User: The target is cellobiose phosphorylase from Paenibacillaceae, possibly just one domain, and the binder is a nanobody.

Target: MGAYYNCMRCMNQRVRIWTRDGCIHEGRIVRVDSDNVYMETDRRDGSFGTRNSILTLSLFTLLAIALI

Starting design: QVQLVESGGGLVQAEGSLRLSCLVSGDIIIIGDMGWYRQAPGKQREFVARIFGYDDITYADSVRGRFTISKDNSKKTLYLQMGSLQPEDTAVYYCRLDLPGSYWGQGTQVTVSS

How does the nanobody sit?

Model: With each chain numbered sequentially, its CDR1 runs along a target strand: binder D27 makes a backbone hydrogen bond to target L67, I29 to I65, and both I31 and G32 to L63. I29 and I31 also reach the target's helix, while binder I28 and CDR3's L99 and P100 gather around target W18. In CDR2, F52 meets target R20 and Y54 hydrogen-bonds to target M1's backbone. All structures and binding changes here are computed predictions, not observations.

User: Tighter or looser binding after I29F?

Model: Neither, really, in the prediction. The ring keeps target N6 and adds side-chain contact with I65, but binder I31 loses I65, so the changes may cancel.

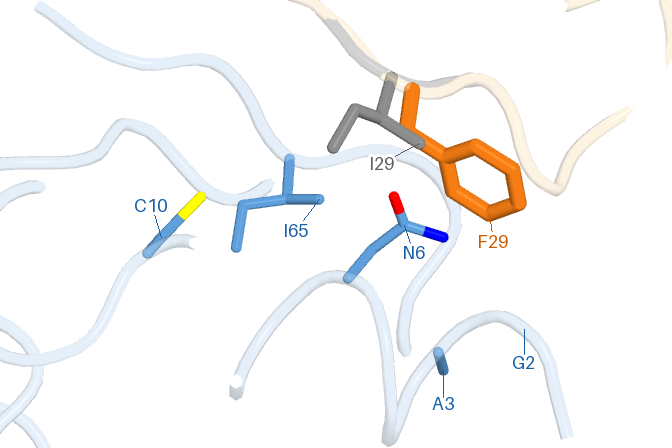
I29F near target N6, C10 and I65, with the old side chain gray, the new one orange and target residues blue. These views use one predicted model apiece and draw its polar contacts as dashes; the text goes by what most predictions agree on, which may be fewer bonds.

User: Does I28L/F52D/Y54W/D98W outperform the starting design?

Model: No, predicted performance is on par. L28 keeps target W18, A64 and A66, and W98 only grazes L63. D52 lets go of target R20, and W54 trades the M1 bond for contact with F60, suggesting the original CDR2 contacts are dispensable.

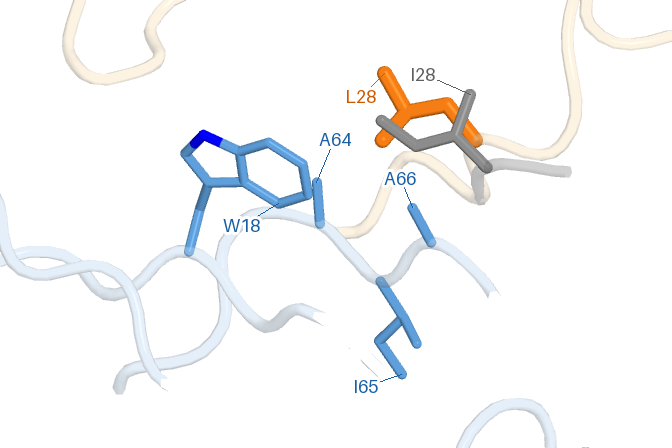
I28L beside target W18, A64 and A66.

User: With I29F/I31M/Y54K/L99I, does the binder become less sticky?

Model: No, it is predicted to be far stickier, making this the best design so far. F29 now reaches target R9 and C10, flexible M31 adds A64, and binder Y103 meets target W18. I99 keeps leucine's partners, while K54 has no lasting contact. Fuller packing between the target's helix and strand may explain the gain, though no single mutation can be credited.

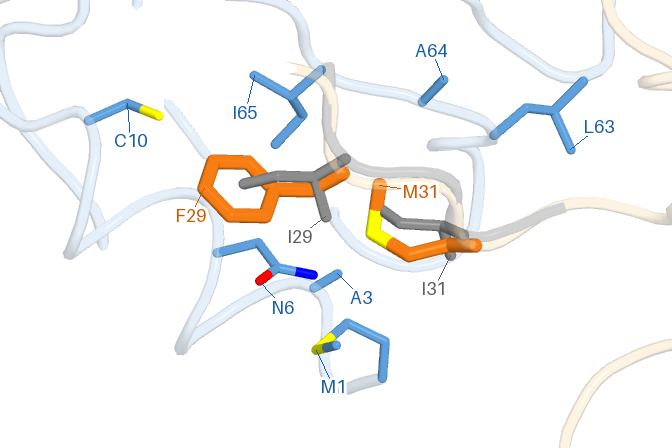
I31M and I29F among target A3, N6, C10 and L63 to I65.

User: Is P100L an improvement on that?

Model: No, it's a large predicted step backward, and the model cannot place the binder reliably. P100 nestles against target W18, G22 and I24, its backbone hydrogen-bonded to W18. Proline's rigid ring probably holds the loop in shape for this.

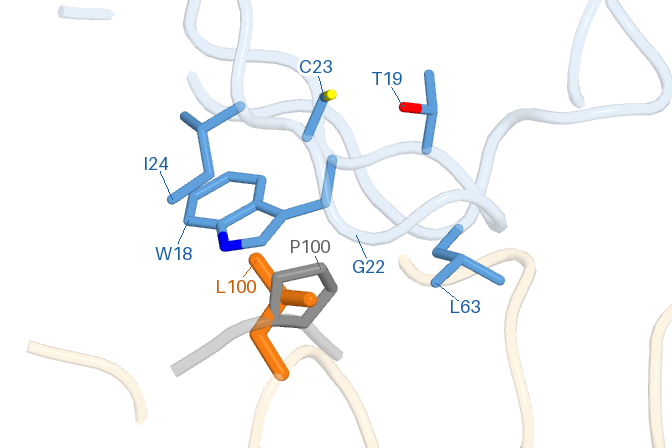
P100L near target W18, G22 and I24.

User: Is F29H/F52Y/P100V/Y103Q a weaker or stronger partner?

Model: Much weaker, the model suggests, with no dependable arrangement. The ring against the target's helix turns more polar, and both P100 and Y103 are replaced beside target W18. Losing the proline could suffice.

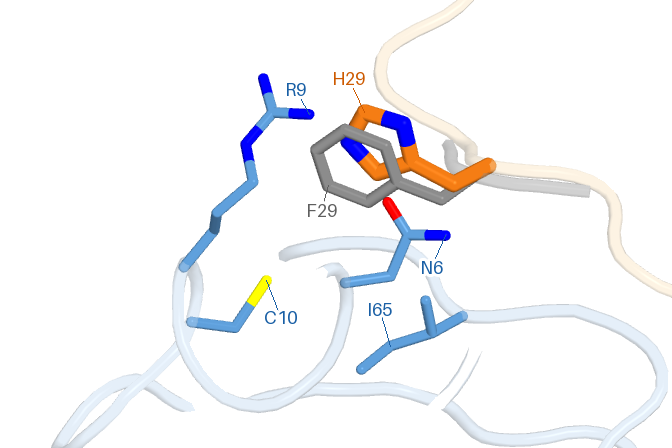
F29H near target N6, R9, C10 and I65.

User: Would D27G tighten or loosen the grip?

Model: Loosen it, by prediction. D27 rests against target L67 and bonds to its backbone, whereas G27 only brushes I65 to L67. Glycine's flexibility may fray this end of the strand pairing.

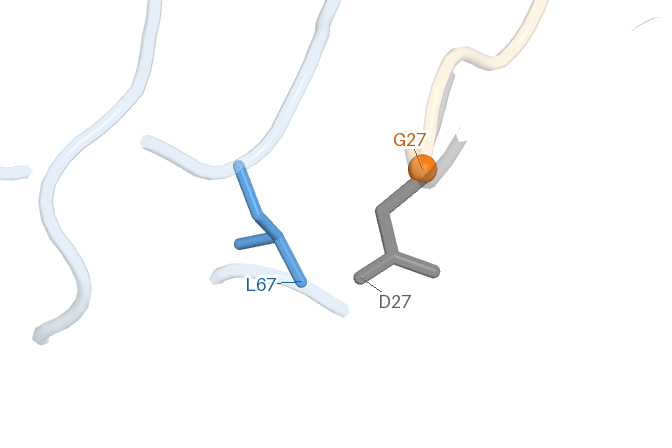
D27G beside target L67.

User: Tighter or looser after F29I/M31I/G32Y/I99L?

Model: Far looser, as modelled. Three positions revert, and the binder shifts as Y32 settles against target A3, L62 and L63. I31 retains only glancing contact, and binder I28 and Y103 leave target W18. The new contacts apparently cannot compensate.

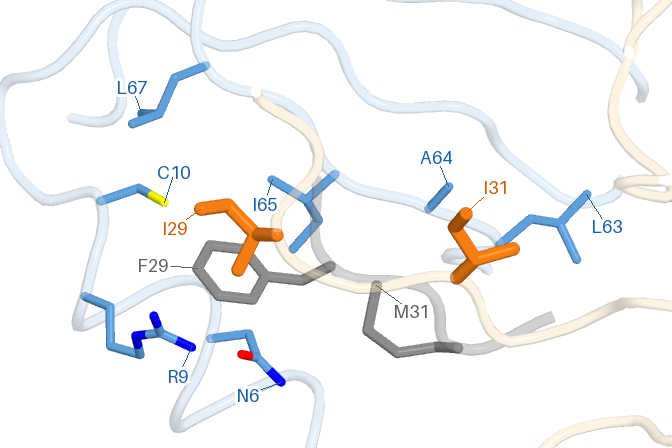
F29I and M31I near target N6, C10 and L63 to I65.

User: Does F29W outperform the best design so far?

Model: Yes, it is predicted to bind better and is carried forward. Tryptophan keeps target N6, R9 and C10 and also lies against I65 and L67. Its larger ring seems to bridge helix and strand, outweighing binder I28's lost contact with target A64.

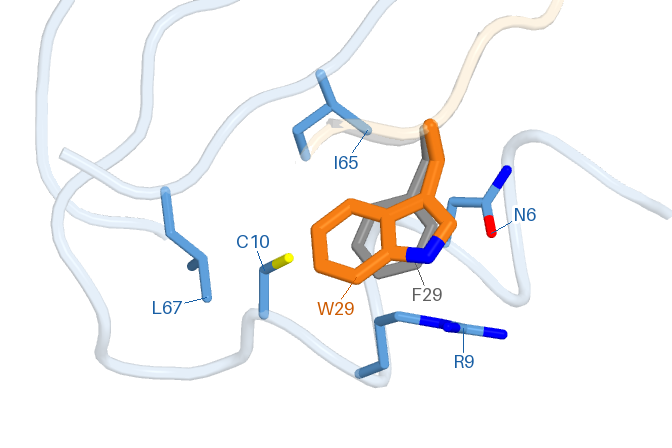
F29W among target N6, R9, C10, I65 and L67.

User: Does G32Y make the binder less sticky?

Model: Yes, far less in the prediction. Tyrosine keeps the backbone bond to target L63 and leans on L62 and L63, but binder P100 loses target I24 and Y103 loses a hydrogen bond to W18. The ring may nudge CDR3 out of place.

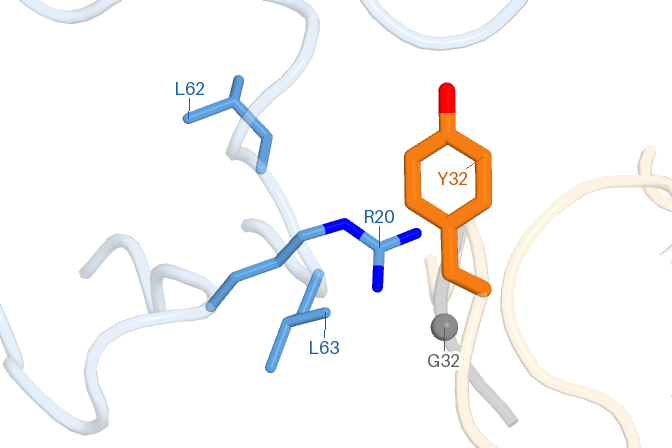
G32Y near target R20, L62 and L63.

User: Is D27Y/I28L/G32R/F52P an improvement?

Model: No, it's a major computed setback, with no trustworthy placement. Both ends of the pairing with target L63 to L67 gain bulk, and proline may distort CDR2, but these effects cannot be separated.

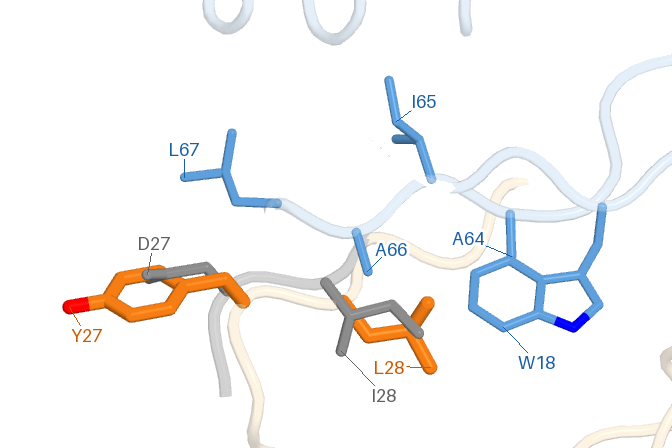
I28L and D27Y near target W18, A66 and L67.

User: Is W29A/D98T/P100R/Y103I a weaker or stronger partner?

Model: Far weaker, it appears from the model, which settles on no clear complex. Alanine cannot span the target's helix and strand, and the proline and tyrosine beside target W18 are gone, so both patches probably suffer.

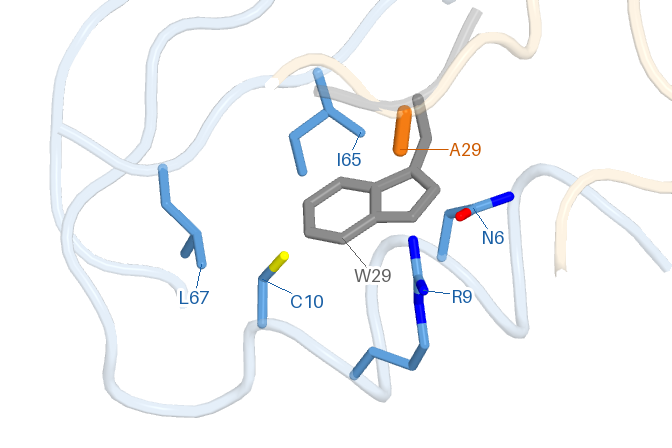
W29A near target N6, R9, C10, I65 and L67.

User: Would D98V tighten or loosen the grip?

Model: Loosen it sharply, by prediction, leaving the binder's position uncertain. D98 only skims target L63, so contacts don't explain this. Valine might alter CDR3's shape, although tryptophan here is tolerated in the second round's combination.

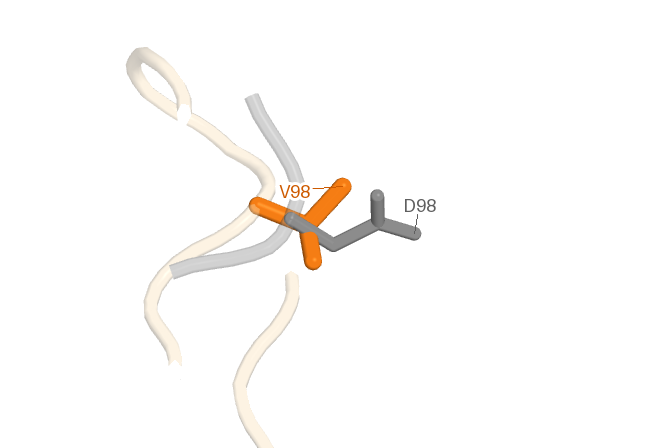
D98V laid onto the earlier design's pose, with no target residue close enough to draw.

User: Tighter or looser after D27Y/G32L/P100T/Y103R?

Model: Much looser in the model, with no convincing fit. Binder P100 and Y103 both hold target W18, so replacing them is a plausible cause, though the CDR1 mutations may contribute.

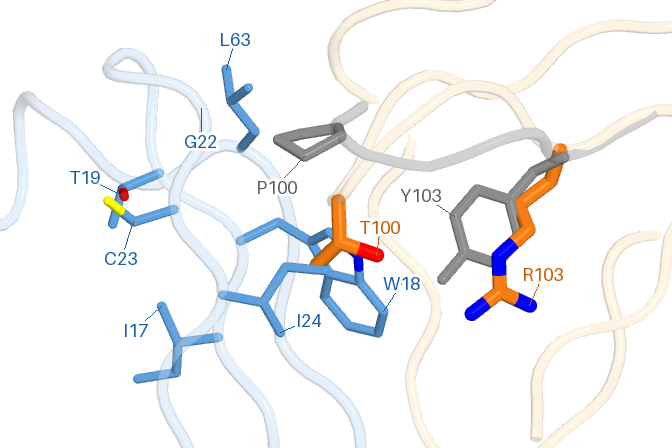
P100T and Y103R laid onto the earlier design's pose, near target W18, G22 and I24.

User: With W29 present, does P100L outperform the best design so far?

Model: No, it is predicted to underperform badly. The binder shifts, with L100 leaving target W18, G22 and I24 for A3, L62 and L63, and binder Y103 losing W18 too. W29 does not appear to make up for the missing proline.

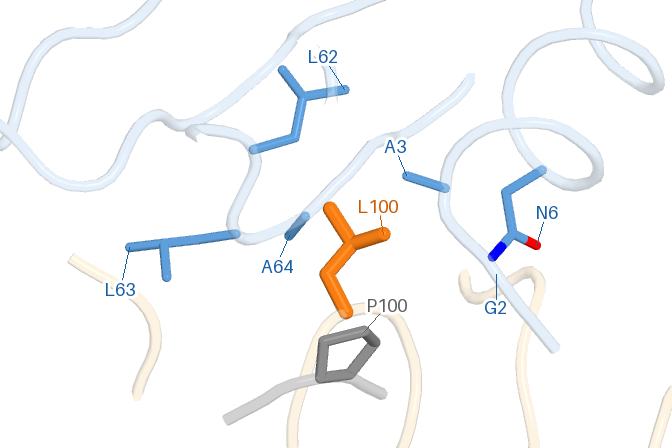
P100L near target A3, L62 and L63, with the old binder laid onto the new pose.

User: With M31Y/G32L/I99S/Y103W, does the binder become less sticky?

Model: Yes, far less as computed, and no reliable complex emerges. A rigid ring replaces the methionine between the target's helix and strand, and small, polar serine replaces the isoleucine against target W18, L63 and A64. Any of the four mutations could contribute.

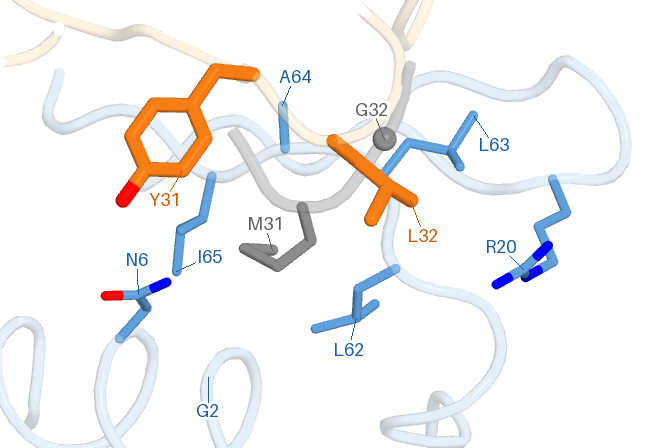
M31Y and G32L laid onto the earlier design's pose, near target N6 and L62 to I65.

User: Is W29T an improvement?

Model: No, it's a big step backward in the prediction. Threonine keeps target N6 and the backbone bond to I65, but loses the ring's packing with R9, C10, I65 and L67. Binder Y103 also releases target W18. Backbone pairing alone seems insufficient.

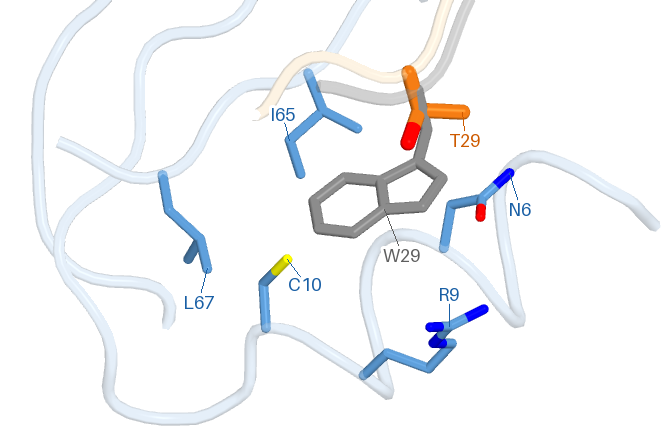
W29T near target N6, R9, C10, I65 and L67.

User: Is I28W a weaker or stronger partner?

Model: Considerably weaker, the model indicates, and its placement is unclear. I28 fits against target W18 and A66, where tryptophan probably lacks room.

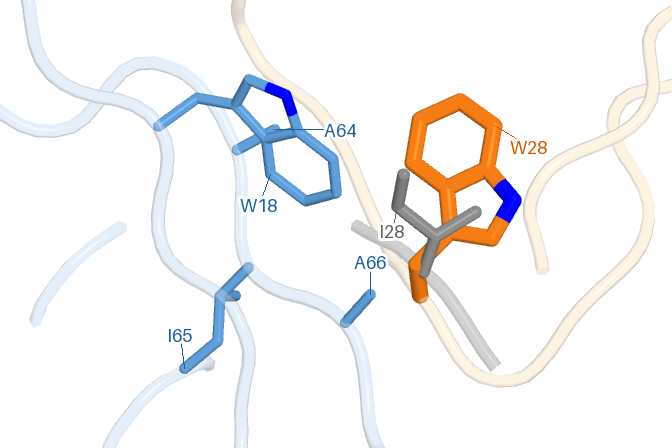
I28W laid onto the earlier design's pose, near target W18, A64 and A66.

User: Would I28L/I30L/F52M/D98V tighten or loosen the grip?

Model: Loosen it greatly, in the prediction. L28 keeps target W18 and A66, while the other three positions lose only faint contacts. D98V is the likeliest cause, given its result alone.

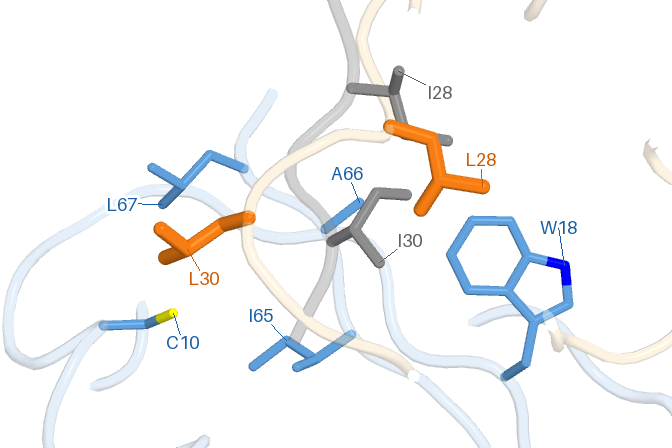
I28L and I30L near target W18, I65 and A66, with the old binder laid onto the new pose.

User: Tighter or looser after D27K/I28V/I30L/G32K?

Model: Neither, really, as modelled. K27 and K32 preserve the backbone bonds to target L67 and L63. L30 gains target G2, A3 and L62 to I65, but V28 loses W18, M31 loses A3 and N6, and W29's ring leaves I65. Gains and losses may balance.

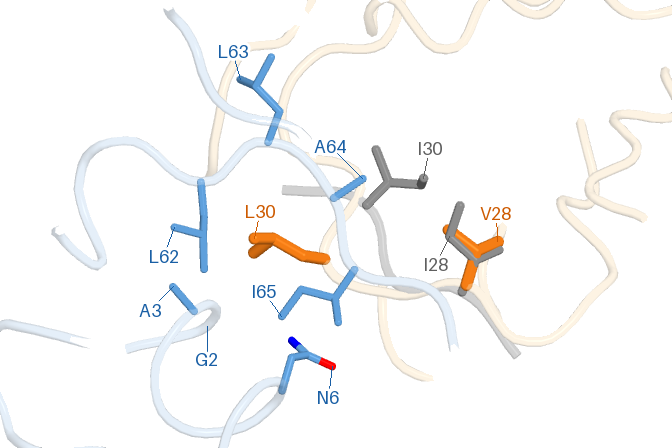
I30L and I28V near target G2, A3 and L62 to I65.

User: Which design is best overall?

Model: The one with I29W/I31M/Y54K/L99I, from the third and eighth rounds. It is predicted to bind far better than the start, with moderate confidence in its interface.

Final design: QVQLVESGGGLVQAEGSLRLSCLVSGDIWIMGDMGWYRQAPGKQREFVARIFGKDDITYADSVRGRFTISKDNSKKTLYLQMGSLQPEDTAVYYCRLDIPGSYWGQGTQVTVSS

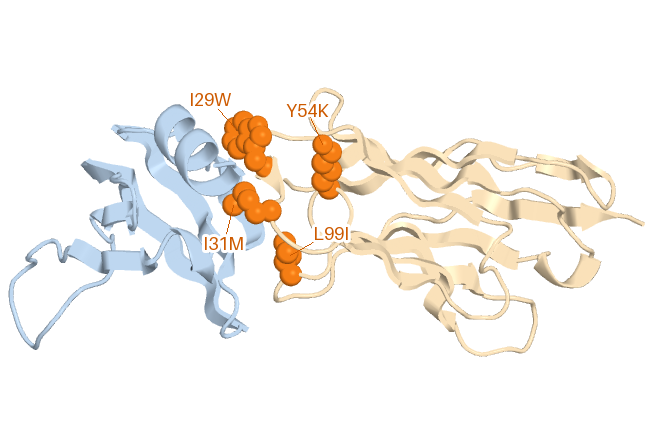
The whole final complex, with the target pale blue, the binder pale orange and side chains that differ from the start as orange spheres.

User: What does this target want from a binder?

Model: The predictions favor a CDR1 whose backbone pairs with target L63 to L67, with hydrophobic packing on both sides. Toward the target's helix, binder position 29 does best with tryptophan, and the best design has flexible methionine at 31. Around target W18, they favor a medium aliphatic side chain at 28, isoleucine or leucine at 99 and proline at 100, with Y103 adding packing and a hydrogen bond. CDR2 appears to contribute little.

They disfavor glycine at 27, tryptophan at 28, threonine at 29, tyrosine at 32, valine at 98 and replacing P100. Lysine at 27 and 32 is tolerated in one combination, so neither the charge of D27 nor the smallness of G32 seems essential.